Side-chain changes in a minibinder against metapyrocatechase

Target, the VOC domain of Pseudomonas putida metapyrocatechase: RPGHVQLRVLDMSKALEHYVELLGLIEMDRDDQGRVYLKAWTEVDKFSLVLREADEPGMDFMGFKVVDEDALRQLERDLMAYGCAVEQLPAGELNSCGRRVRFQAPSGHHFELYAD

Starting binder, 88 residues: GAEEELEREFRRLRREALRVVREIREGDYDPEEVVDAFLNLYIGWALLLVEVEERGVEIPEEVLREFERAFRKLRRLIEENPEIRAYL

Structure prediction before any mutation:
């Protein structure tokens, strides 16, 4: 299962109505790009859903946590050896998240790996 | 069409939520699997909502509320069960 997913929504207010008011998710953070970070319960430390407002709806990426930085470096090497284009995102580009390794699956969907 | 396909997917999520509720009430469950199912349910619902917007279709409010009711029931059972909450 994913650790988190980032979604594009057409109307942030309507999206929050669905996720916060209807489903009971909790807004835990916002960033200077206007992204809204949601989690399932007060006592969990990590968000599972990130929302940004955009002109077109969709999924930006799905993130999967790996056990540690060594595993992340190995997987990055494996992806590159397989022939995937790999993009690195610095620690903190996503709030409270370490560096991420982004790649595109054959389907066209973007996935990310991160250790922290 | 697309509307019917998506309605079927929302109702599938509802059935899954109710199945997990039933397992908890009957005492036949693995707490870690319950937490995993809970997380998969709301991520799955969020992805379906985005797909509804992408395809430009309308989903009956009743279909959305049916899932919401089942999901809240599951959430309440998890909140009430310390054994399950230990896996959050």
């Amino acid at each position: 299962r994913p650790g988190h997913v980032q979604l594009r929504v057409l109307d942030m207010s309507k999206a929050l109505e669905h996720y916060v008011e209807l489903l009971g998710l909790i807004e835990m953070d916002r960033d200077d790009q206007g992204r809204v970070y949601l989690k399932a319960w007060t006592e969990v430390d990590k968000f599972s859903l990130v929302l940004r407002e955009a002109d077109e709806p969709g999924m930006d990426f799905m993130g999967f946590k790996v056990v540690d930085e060594d595993a992340l470096r190995q997987l990055e090497r494996d992806l590159m050896a397989y022939g995937c284009a790999v993009e690195q995102l610095p620690a903190g580009e996503l709030n409270s998240c370490g560096r991420r390794v982004r790649f595109q699956a054959p389907s066209g969907h973007h996935f990310e790996l991160y250790a922290d | 069409g697309a509307e019917e396909e998506l309605e079927r997917e929302f109702r599938r999520l509802r059935r899954e939520a109710l199945r997990v509720v039933r397992e908890i009430r009957e005492g036949d469950y693995d707490p870690e699997e319950v937490v995993d199912a809970f997380l998969n349910l709301y991520i799955g619902w969020a992805l379906l909502l985005v797909e509804v917007e992408e395809r430009g279709v309308e989903i009956p409010e009743e279909v959305l509320r049916e899932f919401e009711r089942a999901f809240r029931k599951l959430r309440r059972l998890i909140e009430e069960n310390p054994e399950i909450r230990a896996y959050l």

The site centres on the target's helical residues His18, Tyr19, Leu22 and Leu23, and extends to loops bearing Arg1, Trp41 and Pro57. The binder covers it mainly with its second and third helices. All structures and binding effects here are computed, not measured. Each round alters the incumbent, the best design so far.

1. Does changing glutamate 68 to alanine leave the binder's affinity intact? No, predicted affinity actually rises sharply, and this variant becomes the incumbent. On helix 3, Glu68 rests against target Leu22, whereas alanine meets both Leu22 and Leu23. A small nonpolar group probably suits these leucines better than a carboxylate, which is costly to bury. Binder Tyr42 also shifts from target Ala40 and Ser48 to Phe47 and Leu49.

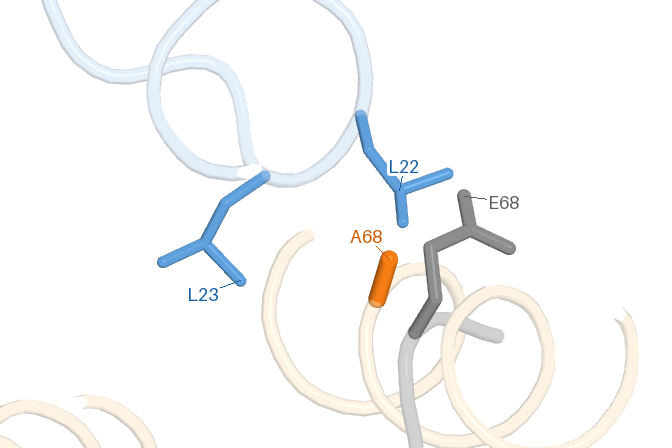
Glutamate 68 to alanine, with the old side chain gray, the new one orange, and target Leu22 and Leu23 blue. Throughout, dashed lines are the polar contacts of just the one model drawn; the description keeps to bonds found in a majority of the models.

2. Judge tyrosine 42 to leucine together with arginine 75 to methionine: does binding drop? No, it is predicted to hold steady, and the incumbent stays. On helix 2, Leu42 keeps target Leu25 but loses Phe47 and Leu49. On helix 3, Met75 gives up arginine's hydrogen bonds to the backbone of target Gly24 and Ala40, but lies against Gly24 and Trp41 and hydrogen-bonds to Trp41 through its own backbone. Gains and losses may cancel.

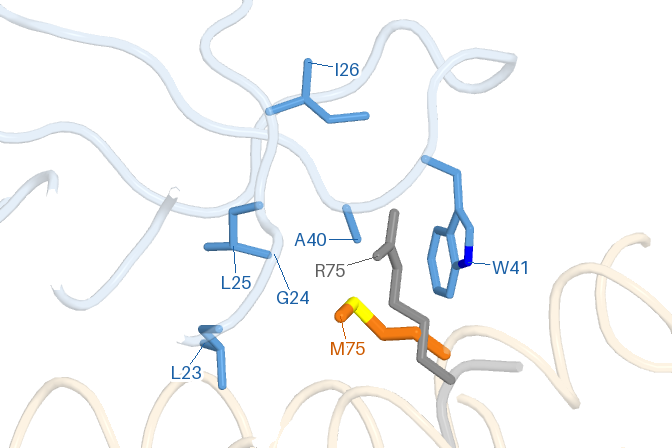
Arginine 75 to methionine, with target Gly24, Ala40 and Trp41.

3. Can you tell whether glutamate 61 to phenylalanine damages the interface? Binding is expected to hold, and the change is not kept. Glu61, on helix 3, only grazes target His18 and Leu22. The ring settles on Leu22, but binder Trp45 loses target His18, so there may be little net gain.

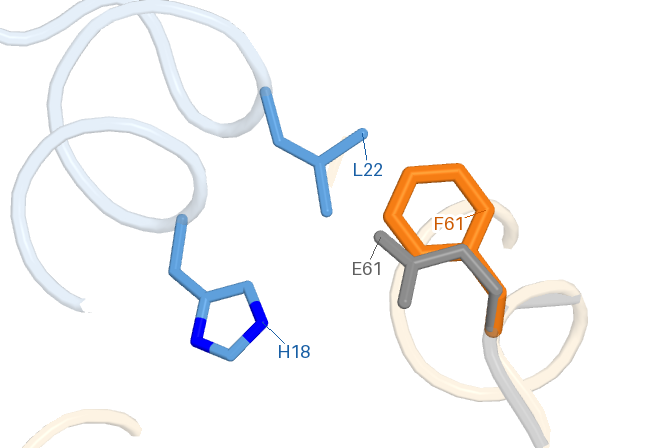
Glutamate 61 to phenylalanine, with target His18 and Leu22.

4. Does glutamate 54 to asparagine leave affinity intact? No, computed affinity drops, so glutamate stays. On helix 2, Glu54 leans on target Pro57, which the shorter asparagine scarcely reaches. Lost packing against the proline is a plausible cause, though binder Arg75 also loses its hydrogen bond to target Ala40.

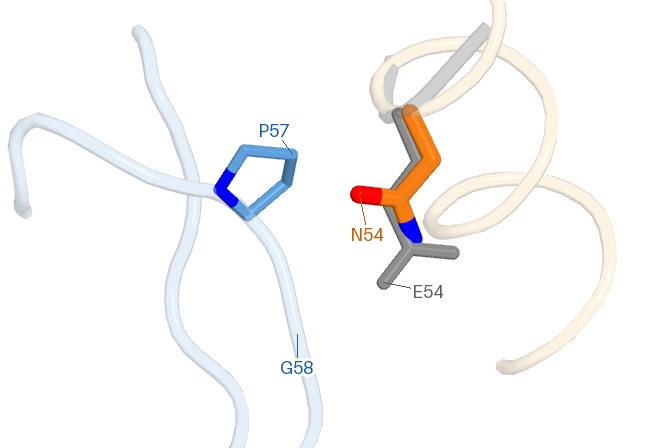
Glutamate 54 to asparagine, with target Pro57 and Gly58.

5. Judge tryptophan 45 to phenylalanine: does binding drop? No, modelled binding is about level, and the incumbent stands. Trp45, on helix 2, covers target His18, Tyr19 and Leu23. The smaller ring lets go of His18 but keeps the others, suggesting that aromatic cover of Tyr19 and Leu23 is this position's main job.

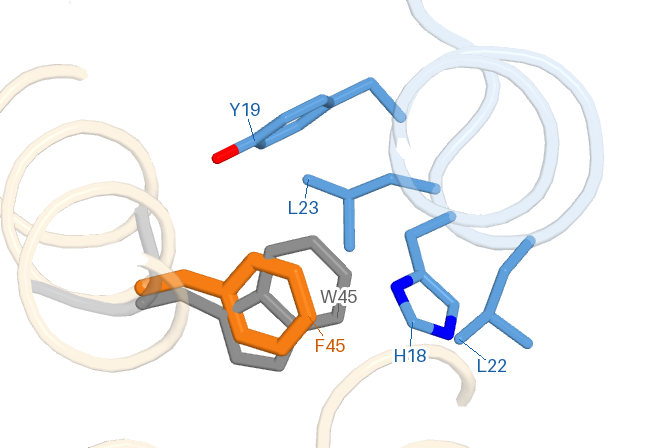
Tryptophan 45 to phenylalanine, with target His18, Tyr19 and Leu23.

6. Would arginine 75 to phenylalanine damage the interface? Yes, predicted binding suffers badly, and arginine stays. Arg75 hydrogen-bonds to the target backbone at Gly24 and Ala40 while lying along Trp41. The variant cannot be placed reliably on the target, so its contacts are unknown. Since methionine is tolerated in round 2, albeit with another change, the rigid ring seems a likelier problem than the lost charge.

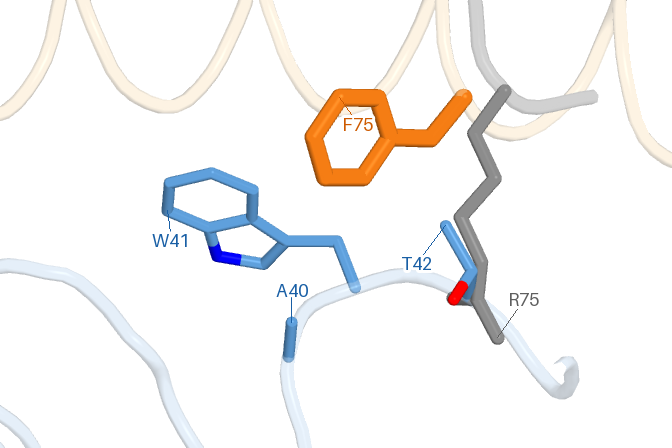
Arginine 75 to phenylalanine, with the old binder laid onto the new pose near target Ala40, Trp41 and Thr42.

7. Does glutamate 54 to lysine leave affinity intact? Yes, predicted affinity is about the same, and the incumbent remains. Lysine rests on target Pro57 as glutamate does, despite the opposite charge. Read alongside asparagine, this suggests that length matters more than charge here.

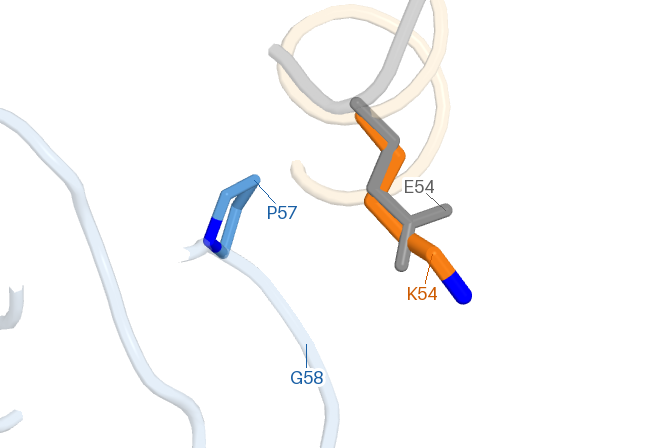
Glutamate 54 to lysine, with target Pro57 and Gly58.

8. Consider aspartate 36 to phenylalanine: does binding drop? No, computed binding holds steady, and the change is set aside. Asp36, on helix 2, forms a salt bridge with target Arg1, while phenylalanine finds no lasting partner. The bridge appears dispensable, perhaps because water competes for both charges.

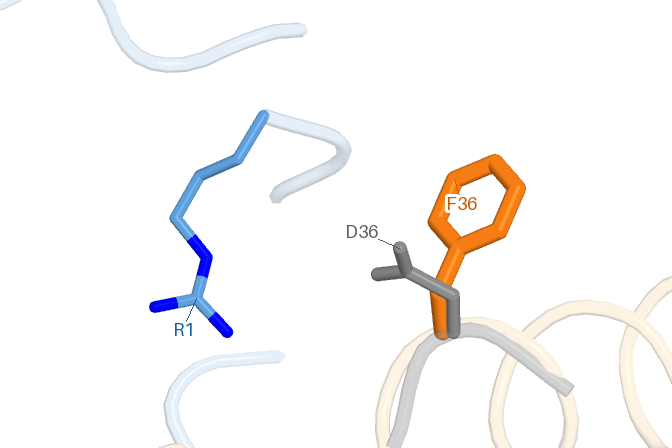
Aspartate 36 to phenylalanine, with target Arg1.

9. Can you say whether tyrosine 42 to phenylalanine damages the interface? It is predicted to benefit binding slightly, and Phe42 joins Ala68 in the incumbent. Both rings touch target Leu25, Phe47 and Leu49, so the contacts do not explain the gain. Possibly this greasy patch prefers a ring with no hydroxyl to bury.

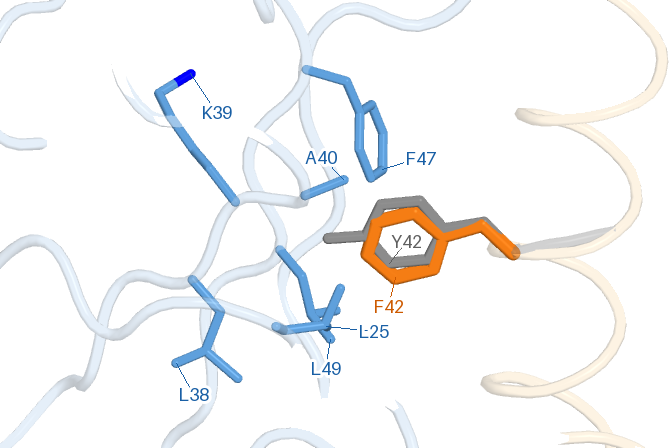
Tyrosine 42 to phenylalanine, with target Leu25, Phe47 and Leu49.

10. Does glutamate 61 to phenylalanine leave this new incumbent's affinity intact? Yes, modelled affinity is intact, and glutamate is retained. Here Glu61 hydrogen-bonds to target His18, and phenylalanine exchanges that bond for contact with target Leu22. The polar and nonpolar options seem worth about the same.

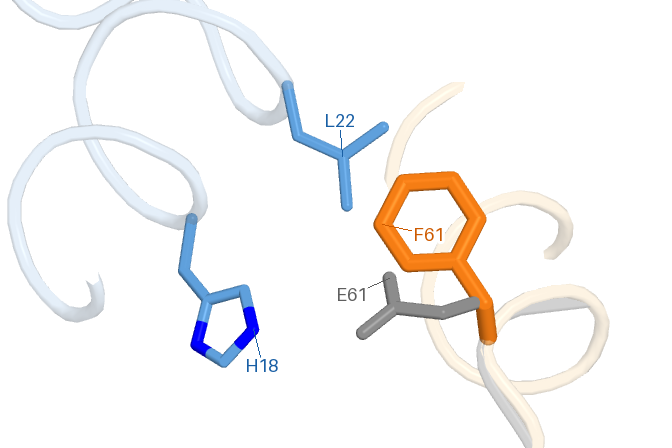
Glutamate 61 to phenylalanine, beside target His18 and Leu22.

11. Judge aspartate 36 to glutamine with leucine 64 to lysine: does binding drop? Yes, it is predicted to drop, and neither change is kept. Gln36 loses the salt bridge to target Arg1, and binder Leu39 also parts from Arg1. On helix 3, Lys64 keeps leucine's contact with target His18 and adds a hydrogen bond. Round 8 makes the lost bridge a weak explanation, so a partly buried lysine charge may be costly, but neither change is tested alone.

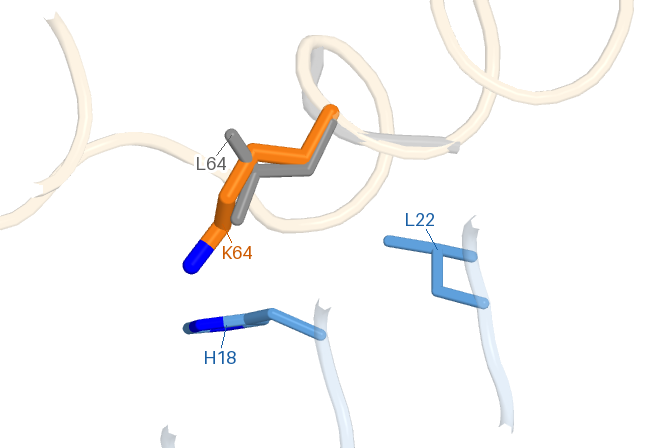
Leucine 64 to lysine, with target His18 and Leu22.

12. Would valine 50 to phenylalanine plus leucine 88 to valine damage the interface? Yes, binding is expected to suffer, so the incumbent stays. On helix 2, Phe50 meets the same target residues as valine: Leu7, Pro57 and Gly58. At the binder's tail, Val88 keeps target Trp41 but trades Val44 for Lys46. Binder Phe38 loses target Ala40, and binder Ile43 loses target Pro2 and Phe47. The larger ring may displace helix 2, though the shorter side chain at 88 could also contribute.

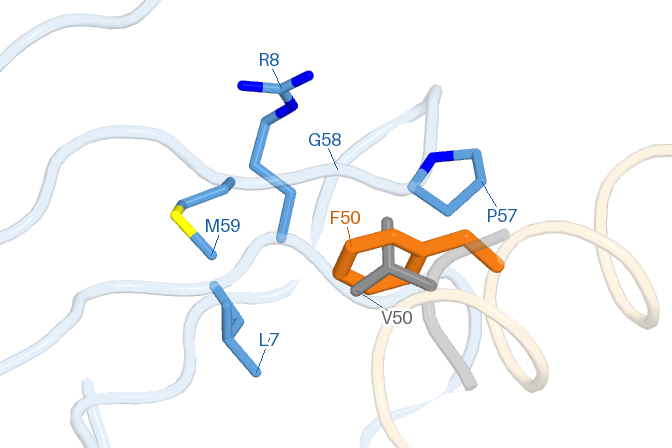
Valine 50 to phenylalanine, with target Leu7, Pro57 and Gly58.

13. Does isoleucine 78 to tyrosine leave affinity intact? No, predicted affinity falls, and isoleucine stays. Either side chain reaches target Trp41 from helix 3. With tyrosine, however, binder Leu64 and Arg65 lose target His18 and Leu22 respectively, while binder Phe71 gains target Leu25. The extra bulk may tilt the helix away from the target's helical patch.

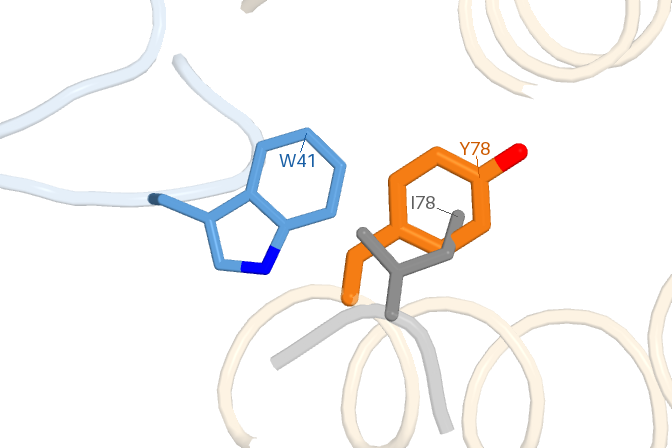
Isoleucine 78 to tyrosine, with target Trp41.

14. Consider phenylalanine 42 to tryptophan with tryptophan 45 to tyrosine: does binding drop? Yes, computed binding drops, and the pair is discarded. Trp42 keeps phenylalanine's partners and adds target Leu38, Lys39 and Ala40. Tyr45 still covers target Tyr19 and Leu23 and now hydrogen-bonds to His18. Yet binder Leu64 and Arg65 lose their hold on the target helix, and binder Arg75 loses its bond to target Gly24. The new rings may together gain local contact at helix 3's expense.

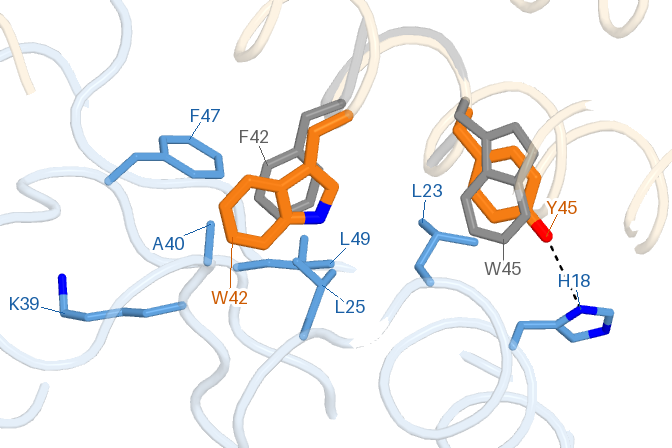
Phenylalanine 42 to tryptophan and tryptophan 45 to tyrosine, with target His18, Leu23, Leu25 and Phe47.

15. Can you tell whether glutamate 32 to aspartate with arginine 72 to isoleucine damages the interface? The pair is predicted to benefit binding slightly, and both are kept. On helix 2, Asp32 preserves the salt bridge to target Arg1 and adds a hydrogen bond through its own backbone, while binder Val35 also comes against Arg1. On helix 3, Ile72 gives up arginine's bond to the backbone of target Leu22 but stays on Leu23. A closer fit at Arg1 or a nonpolar partner for Leu23 could be responsible, and this round cannot separate them.

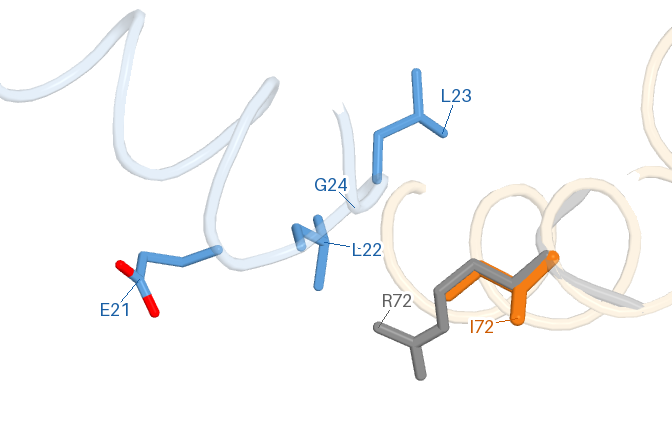
Arginine 72 to isoleucine, with target Leu22 and Leu23.

The best design overall carries Asp32, Phe42, Ala68 and Ile72. It is predicted to bind far better than the start, with a confidently modelled interface.

Its sequence: GAEEELEREFRRLRREALRVVREIREGDYDPDEVVDAFLNLFIGWALLLVEVEERGVEIPEEVLREFARAFIKLRRLIEENPEIRAYL

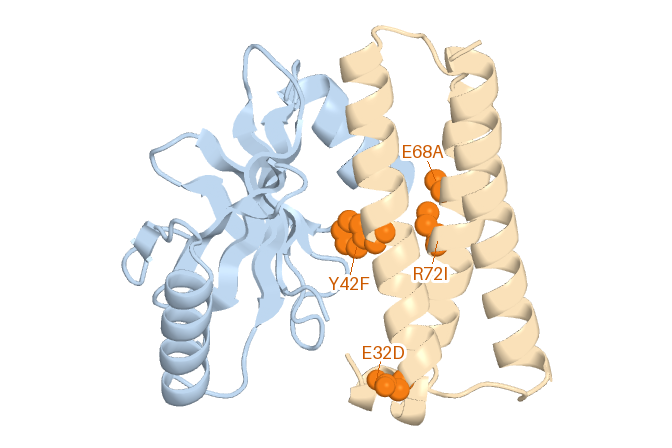
The whole final complex, with the target pale blue, the binder pale orange and side chains that differ from the start as orange spheres.

What does this target want from a binder? The predictions favor nonpolar cover for target Leu22 and Leu23, above all alanine in place of glutamate at binder position 68. On helix 2, they favor phenylalanine at 42 against target Leu25, Phe47 and Leu49, tryptophan or phenylalanine at 45 over target Tyr19 and Leu23, and a long side chain of either charge at 54 against target Pro57. Beside target Trp41, they favor a flexible chain such as arginine at 75 and isoleucine at 78. Binder Asp32 and Ile72 help slightly as a pair, while positions 36 and 61 accept phenylalanine without gain.

The predictions argue against phenylalanine at 75 most strongly, and also against tyrosine at 78 and asparagine at 54. They likewise disfavor the binder pairings Gln36 with Lys64, Phe50 with Val88, and Trp42 with Tyr45, even though each brings new contacts.